Scientist: The target is a eukaryotic hydroxyacylglutathione hydrolase: MEAVVVPLLSDNYGYLLVDKATREAAAIDPVEPKKVLAAAEENNADIKYVLTTHSHWDHAGGNAEFKRLRPSVTIFGGRGDGADAVDQEVWDDDSLDIGSIKVSVLATPCHTPGHVCYYATAGDDRAVFTGDTLFIGGCGNFNQGTPQMMYDALYTKLGRLPDDTRVYVGHEYTVKNLTFARVVEPDNRAVQEKLAWAEEQRQAGQYTVPSTIGEEKAFNPFMRCHETPVHAYCGTADAVTALATVRERKTAWGRVK

The starting binder is a nanobody: QVQLQESGGGLVQAGGSLRLSCTTSGFDFSRYSMSWFRQAPGEEREFVGAINFDEGDIDYADSVKGRFTISRDNAKNTFYLQMNSLKTEDTAVYYCAARLGYSEFLYDPDEYDYWGQGTQVTVSS

A model of the two together, with the target as the first chain:
């Protein structure tokens, strides 16, 4: 299977998930439909589905226009999330096929009540599209959820995926996220190396997607709330409390000029 | 053509109040996150406060928290800064800025697509 990265808006990522044999495809979070359709034409991708991660406008806001431009597509979105123009609601363990690609839905409610991630496999090839639940070196805010809900999303759903699963996130936040990760764990070489790499990528105008689940466990402080250095930073050994503390301190750290 | 115009600046005594307005045109205001920054002579541009387009995330710099209030009026395409209990260190040129969509990093000036030209606020002792 092939994942085509489509930069949208200021820092969003949409994607085309393409079956190599049939060229059947899904568009993930196509907020600028014409831009996504142009990318599909360039890549000989036959878009059959739209996969919506969550209801926020910068992800779902292009769905109605996408349907007008391509009336035959089926638009999926998470149960009860209220994403625009959704034809079929999905939830945990639901599935669909894109040619030979098997897509499993992971319910990850927190950032929005109906947030879902899409886990795609073709043979030994694995990818997950995480929207705003997991970022490279970070996670989405959870003002509309709880630390327990984000813990469940990051550890019980995403963290149980195979370590070689490629992670395709919703925003280009990697340099900013890892800059804070270095504050949480200044001696973590995986953080230092990934940040240096991400800085080089961004200076060259290149994307930082994808990462892997295994990499995120090595440098993402939100995926490391069981680790002693994160406990020391947070002043607690409780992983859910540590997750909440990391979120709070990241926000406070960002406000300092 | 996108335009952001700040107004309401001026001279005010310490302890006083002032309200700034940022009138916008040329884009769908309801889809933009908005921020105030300020810059004193010889200093870097400093974050004052921001509001995401969904109005759910409002953030303030620690130096102004409790004294300044941000609001927006989507019907008038206008963004406001209410400044109370003004101090001489609040003297600066105040800028509004706009970016399309949500951001976790609204305190960063590199996040913004459009900037106003600024309005001077001078706080006398």
């Amino acid at each position: 299977m092939e994942a085509v990265v489509v930069p949208l808006l200021s820092d969003n990522y949409g994607y085309l998930l393409v079956d190599k044999a049939t060229r059947e495809a899904a568009a993930i979070d196509p907020v600028e439909p014409k831009k996504v359709l142009a990318a599909a034409e360039e890549n000989n991708a036959d878009i059959k589905y739209v996969l919506t991660t969550h209801s926020h406008w910068d992800h779902a806001g292009g769905n109605a226009e996408f349907k007008r431009l391509r009336p035959s597509v089926t638009i999926f979105g998470g149960r009860g999330d209220g994403a625009d123009a959704v034809d079929q609601e999905v939830w945990d363990d639901d599935s669909l096929d894109i040619g030979s690609i098997k897509v499993s839905v992971l319910a990850t409610p927190c950032h929005t009540p109906g947030h879902v991630c899409y886990y795609a496999t073709a043979g030994d090839d694995r990818a997950v599209f995480t929207g705003d639940t997991l970022f490279i070196g970070g996670c989405g805010n959870f003002n509309q959820g709880t630390p327990q809900m984000m813990y469940d999303a990051l550890y019980t759903k995403l963290g149980r995926l195979p370590d070689d699963t490629r992670v395709y996130v919703g925003h280009e936040y990697t340099v900013k996220n890892l800059t804070f990760a270095r504050v949480v764990e200044p001696d973590n070489r995986a953080v230092q190396e990934k940040l240096a790499w991400a800085e080089e990528q961004r200076q060259a105008g290149q994307y930082t997607v994808p990462s892997t689940i295994g990499e995120e466990k090595a440098f993402n402080p939100f995926m490391r709330c069981h680790e002693t250095p994160v406990h020391a930073y947070c002043g607690t050994a409780d992983a859910v409390t540590a997750l909440a503390t990391v979120r709070e301190r990241k926000t406070a750290w960002g406000r300092v000029k | 053509q996108v335009q952001l115009q700040e107004s309401g600046g001026g001279l005010v005594q310490a302890g006083g109040s002032l309200r700034l307005s940022c009138t916008t045109s040329g884009f769908d205001f309801s889809r933009y996150s908005m921020s105030w920054f300020r810059q004193a002579p010889g200093e870097e541009r400093e974050f004052v406060g921001a509001i995401n387009f969904d109005e759910g995330d409002i953030d303030y710099a620690d130096s102004v928290k409790g004294r300044f209030t941000i609001s927006r009026d989507n019907a008038k395409n206008t963004f406001y800064l209410q400044m109370n209990s003004l101090k001489t260190e609040d003297t600066a040129v105040y800028y509004c800025a706009a970016r399309l969509g949500y951001s976790e990093f609204l305190y960063d000036p590199d996040e913004y697509d459009y900037w106003g030209q600024g309005t001077q606020v001078t706080v006398s002792s």

Numbering each chain sequentially, how does the binder sit?

Colleague: Mostly on CDR3. Its E104 bonds to target Y173 through a backbone hydrogen bond and pairs with R247 and K250. Binder R99 pairs with target D11, while binder F105, D108 and E111 surround target K176. Binder R31, F53 and L100 rest against target W57, and binder D59 pairs with target R255. All structures and binding outcomes here are computational estimates, not measurements.

Scientist: Do R99N and E104A together make the association less stable?

Colleague: Yes, it is predicted to be far less stable. These CDR3 changes remove the charges that pair with target D11, R247 and K250. That probably matters, but the mutant has no reliable pose, and neither change can be blamed alone.

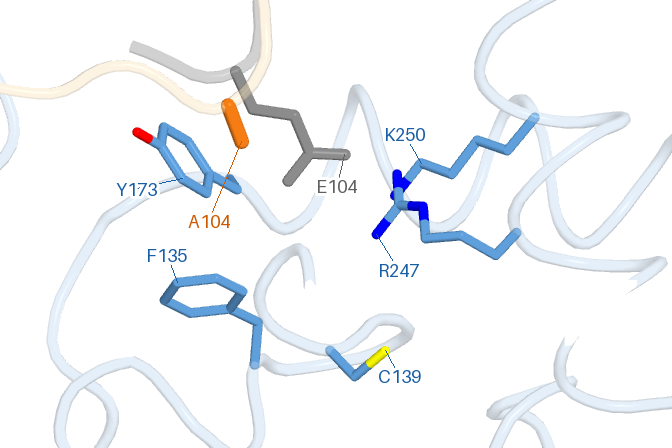
E104A near target Y173, R247 and K250, with the old side chain gray, the new one orange and target residues blue. In every panel, a dashed line is a polar contact in that particular model; the discussion ignores those that don't recur across predictions.

Scientist: Is it true that the mutant with G56I and L100E binds more poorly than the baseline?

Colleague: No, it is predicted to bind more strongly and becomes the baseline. In CDR2, isoleucine reaches target Q144, where glycine has no lasting contact. In CDR3, E100 keeps leucine's contact with target W57 but leaves L9. Binder F53 and Y102 also gain packing against target H56, and binder D62 pairs with target R255. Either change could be responsible.

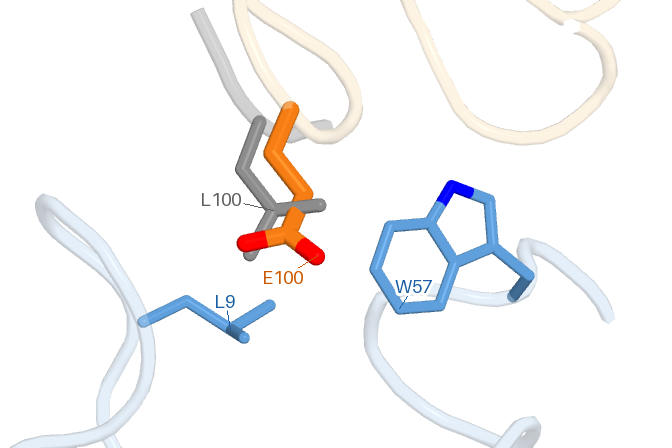
L100E beside target L9 and W57.

Scientist: Does combining D54L, R99Y, Y102S and E104F sacrifice binding strength?

Colleague: Yes, predicted strength falls sharply, with no dependable pose. Binder D54 only grazes the target, but the CDR3 changes remove salt-bridging charges at 99 and 104 and the ring that lies against target H56 and H111. Their separate costs are unknown.

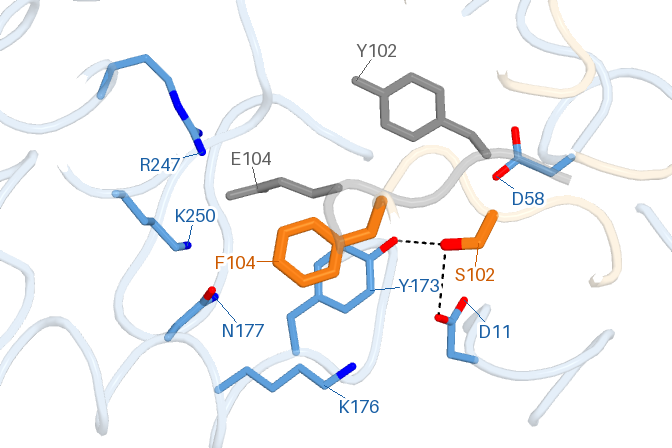
E104F and Y102S with target D58, Y173, R247 and K250.

Scientist: Before I order R31H, does it hurt binding?

Colleague: No, it is predicted to be essentially neutral, so the baseline keeps arginine. This CDR1 residue lies against target W57 and makes a backbone hydrogen bond with it. Histidine also packs and hydrogen-bonds there, which suggests that arginine's length and charge are dispensable.

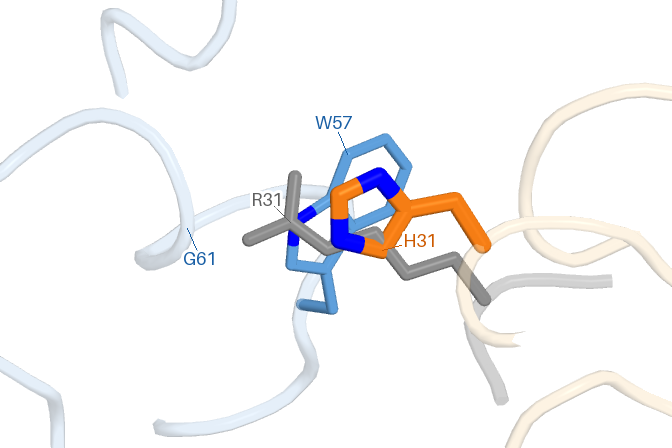
R31H beside target W57 and G61.

Scientist: Rank R31N against the baseline: which binds more strongly?

Colleague: The baseline, by prediction. Asparagine still touches target W57 but loses the hydrogen bond. Being polar is apparently insufficient without suitable geometry.

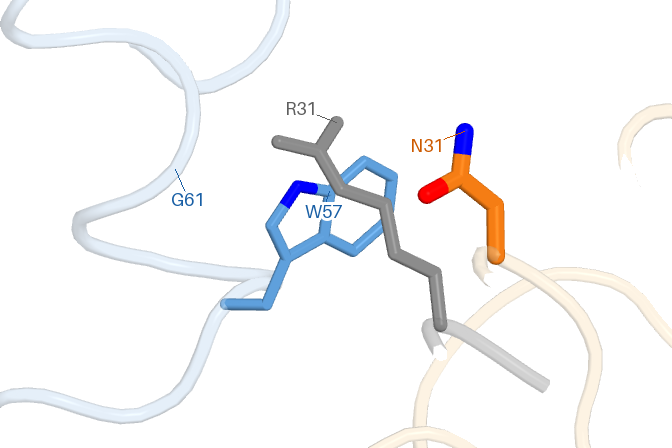
R31N beside target W57 and G61.

Scientist: Should I prioritize E104W?

Colleague: No, predicted binding falls steeply. Tryptophan spreads over target F135, G140, N141, Y173 and R247, but gives up the salt bridges to R247 and K250 and the backbone bond with Y173. Broader packing seems a poor substitute for a negative charge at this basic patch.

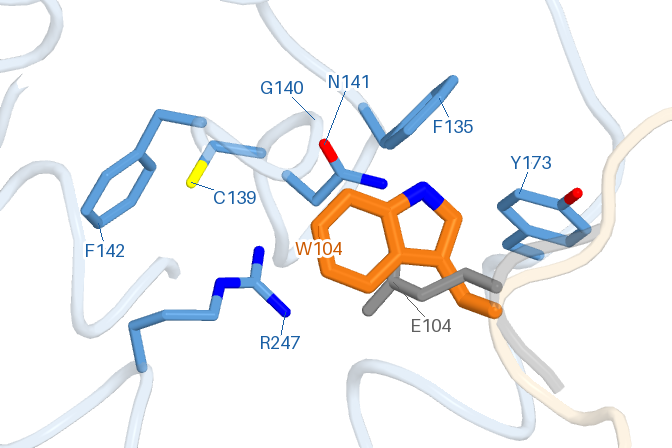
E104W among target F135, G140, N141, Y173 and R247.

Scientist: Does D57S make the association less stable?

Colleague: No, the modelled association becomes more stable, and S57 joins the baseline. In CDR2, aspartate hydrogen-bonds to target N143, whereas serine only brushes N141 and N143. The contacts don't explain the gain, though a neutral side chain may be cheaper to take out of water.

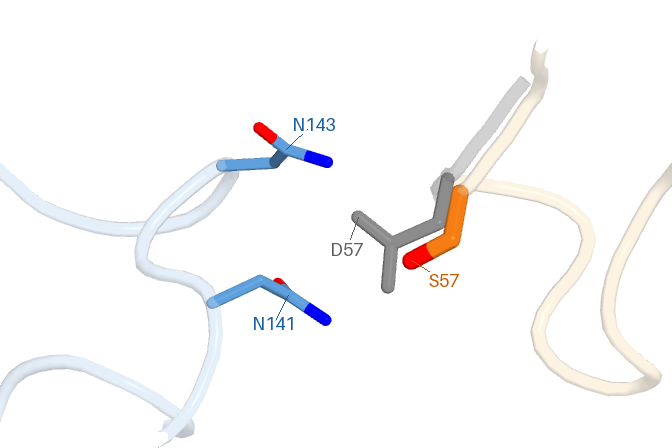
D57S beside target N141 and N143.

Scientist: In your opinion, does the mutant with S57D, D59W, G101L and F105E bind more poorly?

Colleague: Yes, much more poorly in the prediction, and its placement is uncertain. It reverses the serine change and removes the charge paired with target R255. It also adds bulk near target W57 and D58, and replaces the ring against target Y173 and K176 with an acid. Any of these could contribute.

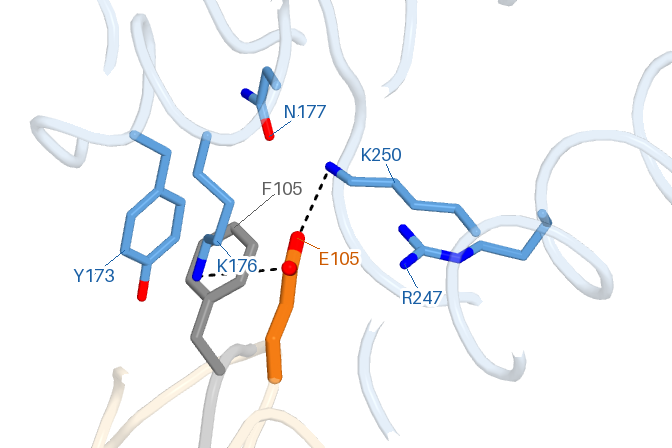
F105E near target Y173, K176 and N177.

Scientist: With S57 in the baseline, does R31H sacrifice strength?

Colleague: No, predicted strength is preserved. Histidine again keeps both packing and a hydrogen bond with target W57. The baseline stays as it is.

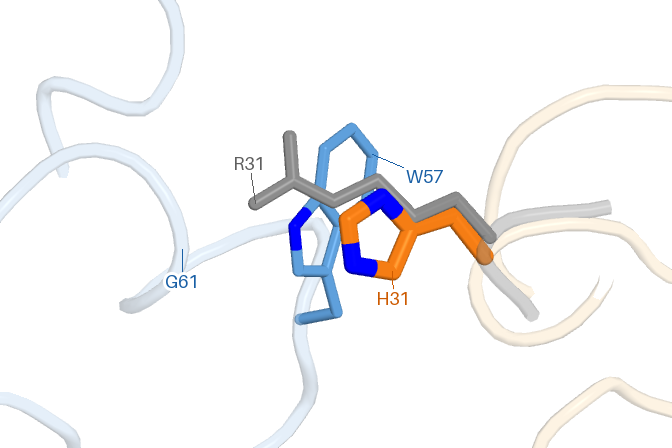
R31H with target W57 and G61.

Scientist: Before R31K, F53N, D54F and S57R go on the order sheet together, do they hurt binding?

Colleague: Yes, predicted binding suffers badly. Binder F54 gains packing against target W57, but binder K31 loses the hydrogen bond there. Binder N53 barely reaches W57, where phenylalanine covers target H56, W57 and D58. Binder R57 brings a positive charge near target R255, which loses its contacts with binder F47 and Y60, and binder I56 leaves target Q144. Repulsion and lost contacts plausibly outweigh the gains.

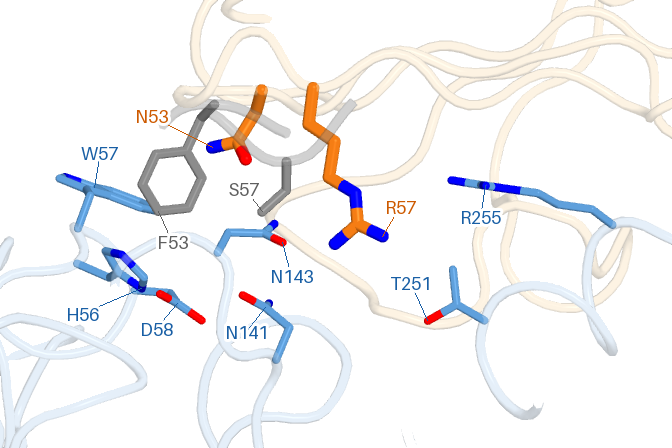
S57R and F53N with target H56, W57, D58, N143 and R255.

Scientist: Which binds more strongly, the baseline or the mutant with D59R, G101A, F105Y and E111G?

Colleague: The baseline, by a wide predicted margin. Binder A101 gains contact with target D58, and binder Y105 adds hydrogen bonds to target N177 and K250. But reversing the charge at 59 breaks the bridge to target R255 and puts arginine near target R247, while G111 gives up the bridge to target K176. Binder F47 and Y60 also leave R255. The new bonds apparently cannot compensate.

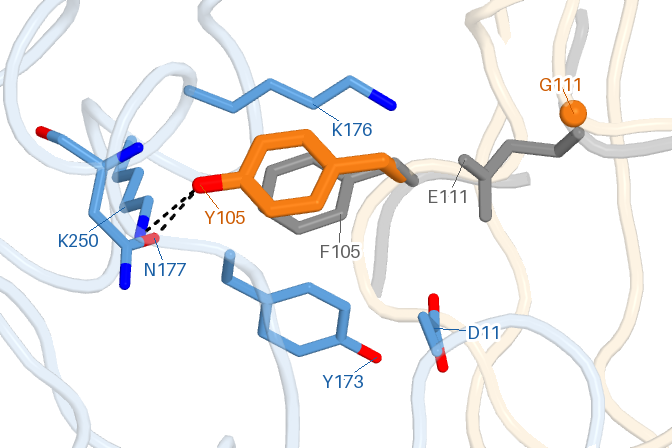
F105Y and E111G with target D11, Y173, K176, N177 and K250.

Scientist: Should I prioritize the mutant with R31H, F53S, E111D and Y112H?

Colleague: Yes, predicted binding rises, and all these changes enter the baseline. H31 keeps its hold on target W57, but S53 loses phenylalanine's packing. D111 loses the bridge to target K176 while staying near the like-charged D11, and neither residue at binder position 112 makes lasting contact. The contacts don't account for the improvement.

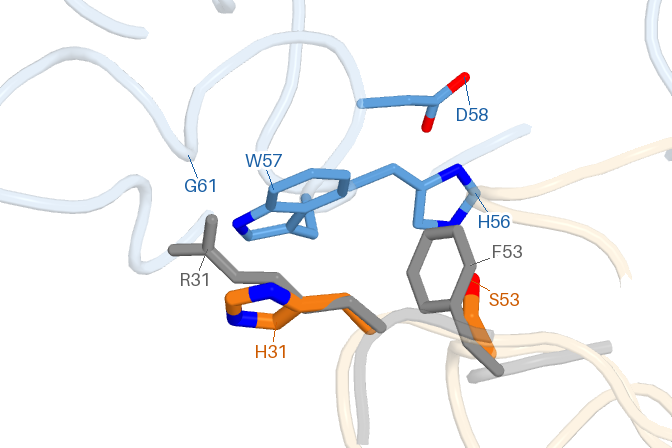
R31H and F53S near target H56, W57 and D58.

Scientist: Do S57T, I58T, Y107W and D111V make the association less stable?

Colleague: No, computed stability is about the same, and the baseline stands. Binder T57 only skims the target, position 58 still makes no steady contact, and W107 lies against target G254 and R255 as tyrosine does. V111 removes a like charge near target D11. These effects may be small or may cancel.

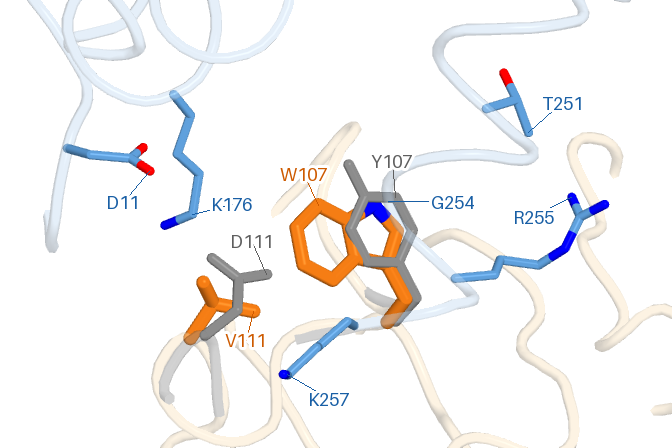
Y107W and D111V with target D11, K176, G254 and R255.

Scientist: Is it true that H31M binds more poorly than the baseline?

Colleague: Yes, it is predicted to be far weaker. Methionine keeps the packing against target W57 but loses histidine's hydrogen bond. Asparagine and lysine also lack that bond, so it probably matters.

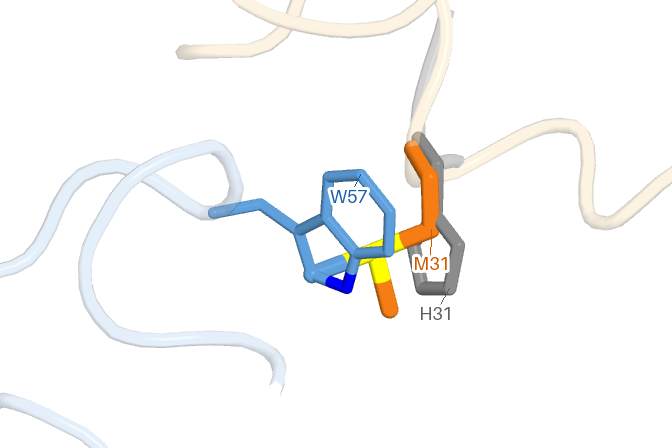
H31M beside target W57.

Scientist: Which design is best overall?

Colleague: The one carrying R31H, F53S, G56I, D57S, L100E, E111D and Y112H. Its interface is confidently modelled, and it is predicted to bind far better than the start: QVQLQESGGGLVQAGGSLRLSCTTSGFDFSHYSMSWFRQAPGEEREFVGAINSDEISIDYADSVKGRFTISRDNAKNTFYLQMNSLKTEDTAVYYCAAREGYSEFLYDPDDHDYWGQGTQVTVSS

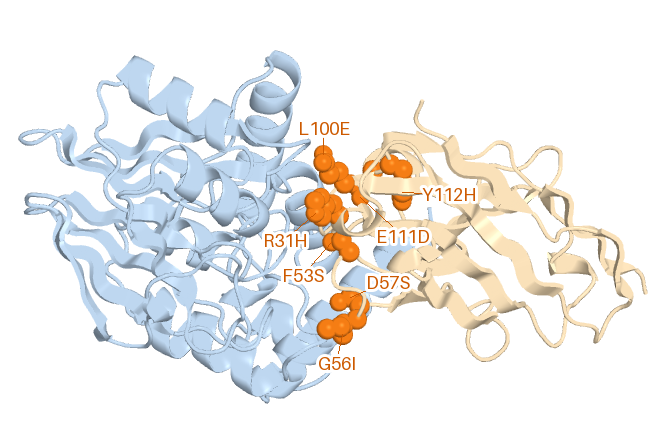
The final complex, with the target pale blue, the binder pale orange and side chains that differ from the start as orange spheres.

Scientist: What does this target want from a binder?

Colleague: The predictions most clearly favor glutamate at binder 104, facing target R247 and K250, and histidine or arginine at 31, packing and hydrogen-bonding with target W57. At binder 57 they prefer small, neutral serine to aspartate.

Combined changes give less direct support to binder D59 against target R255, binder R99 against target D11, and binder I56 against target Q144. The same goes for aromatic rings at 102, against target H56 and H111, and at 105, against target Y173 and K176.

The predictions disfavor trading the charge at 104 for bulk, losing the hydrogen bond at 31 and, less certainly, placing positive charges at 57 or 59 near the target's arginines.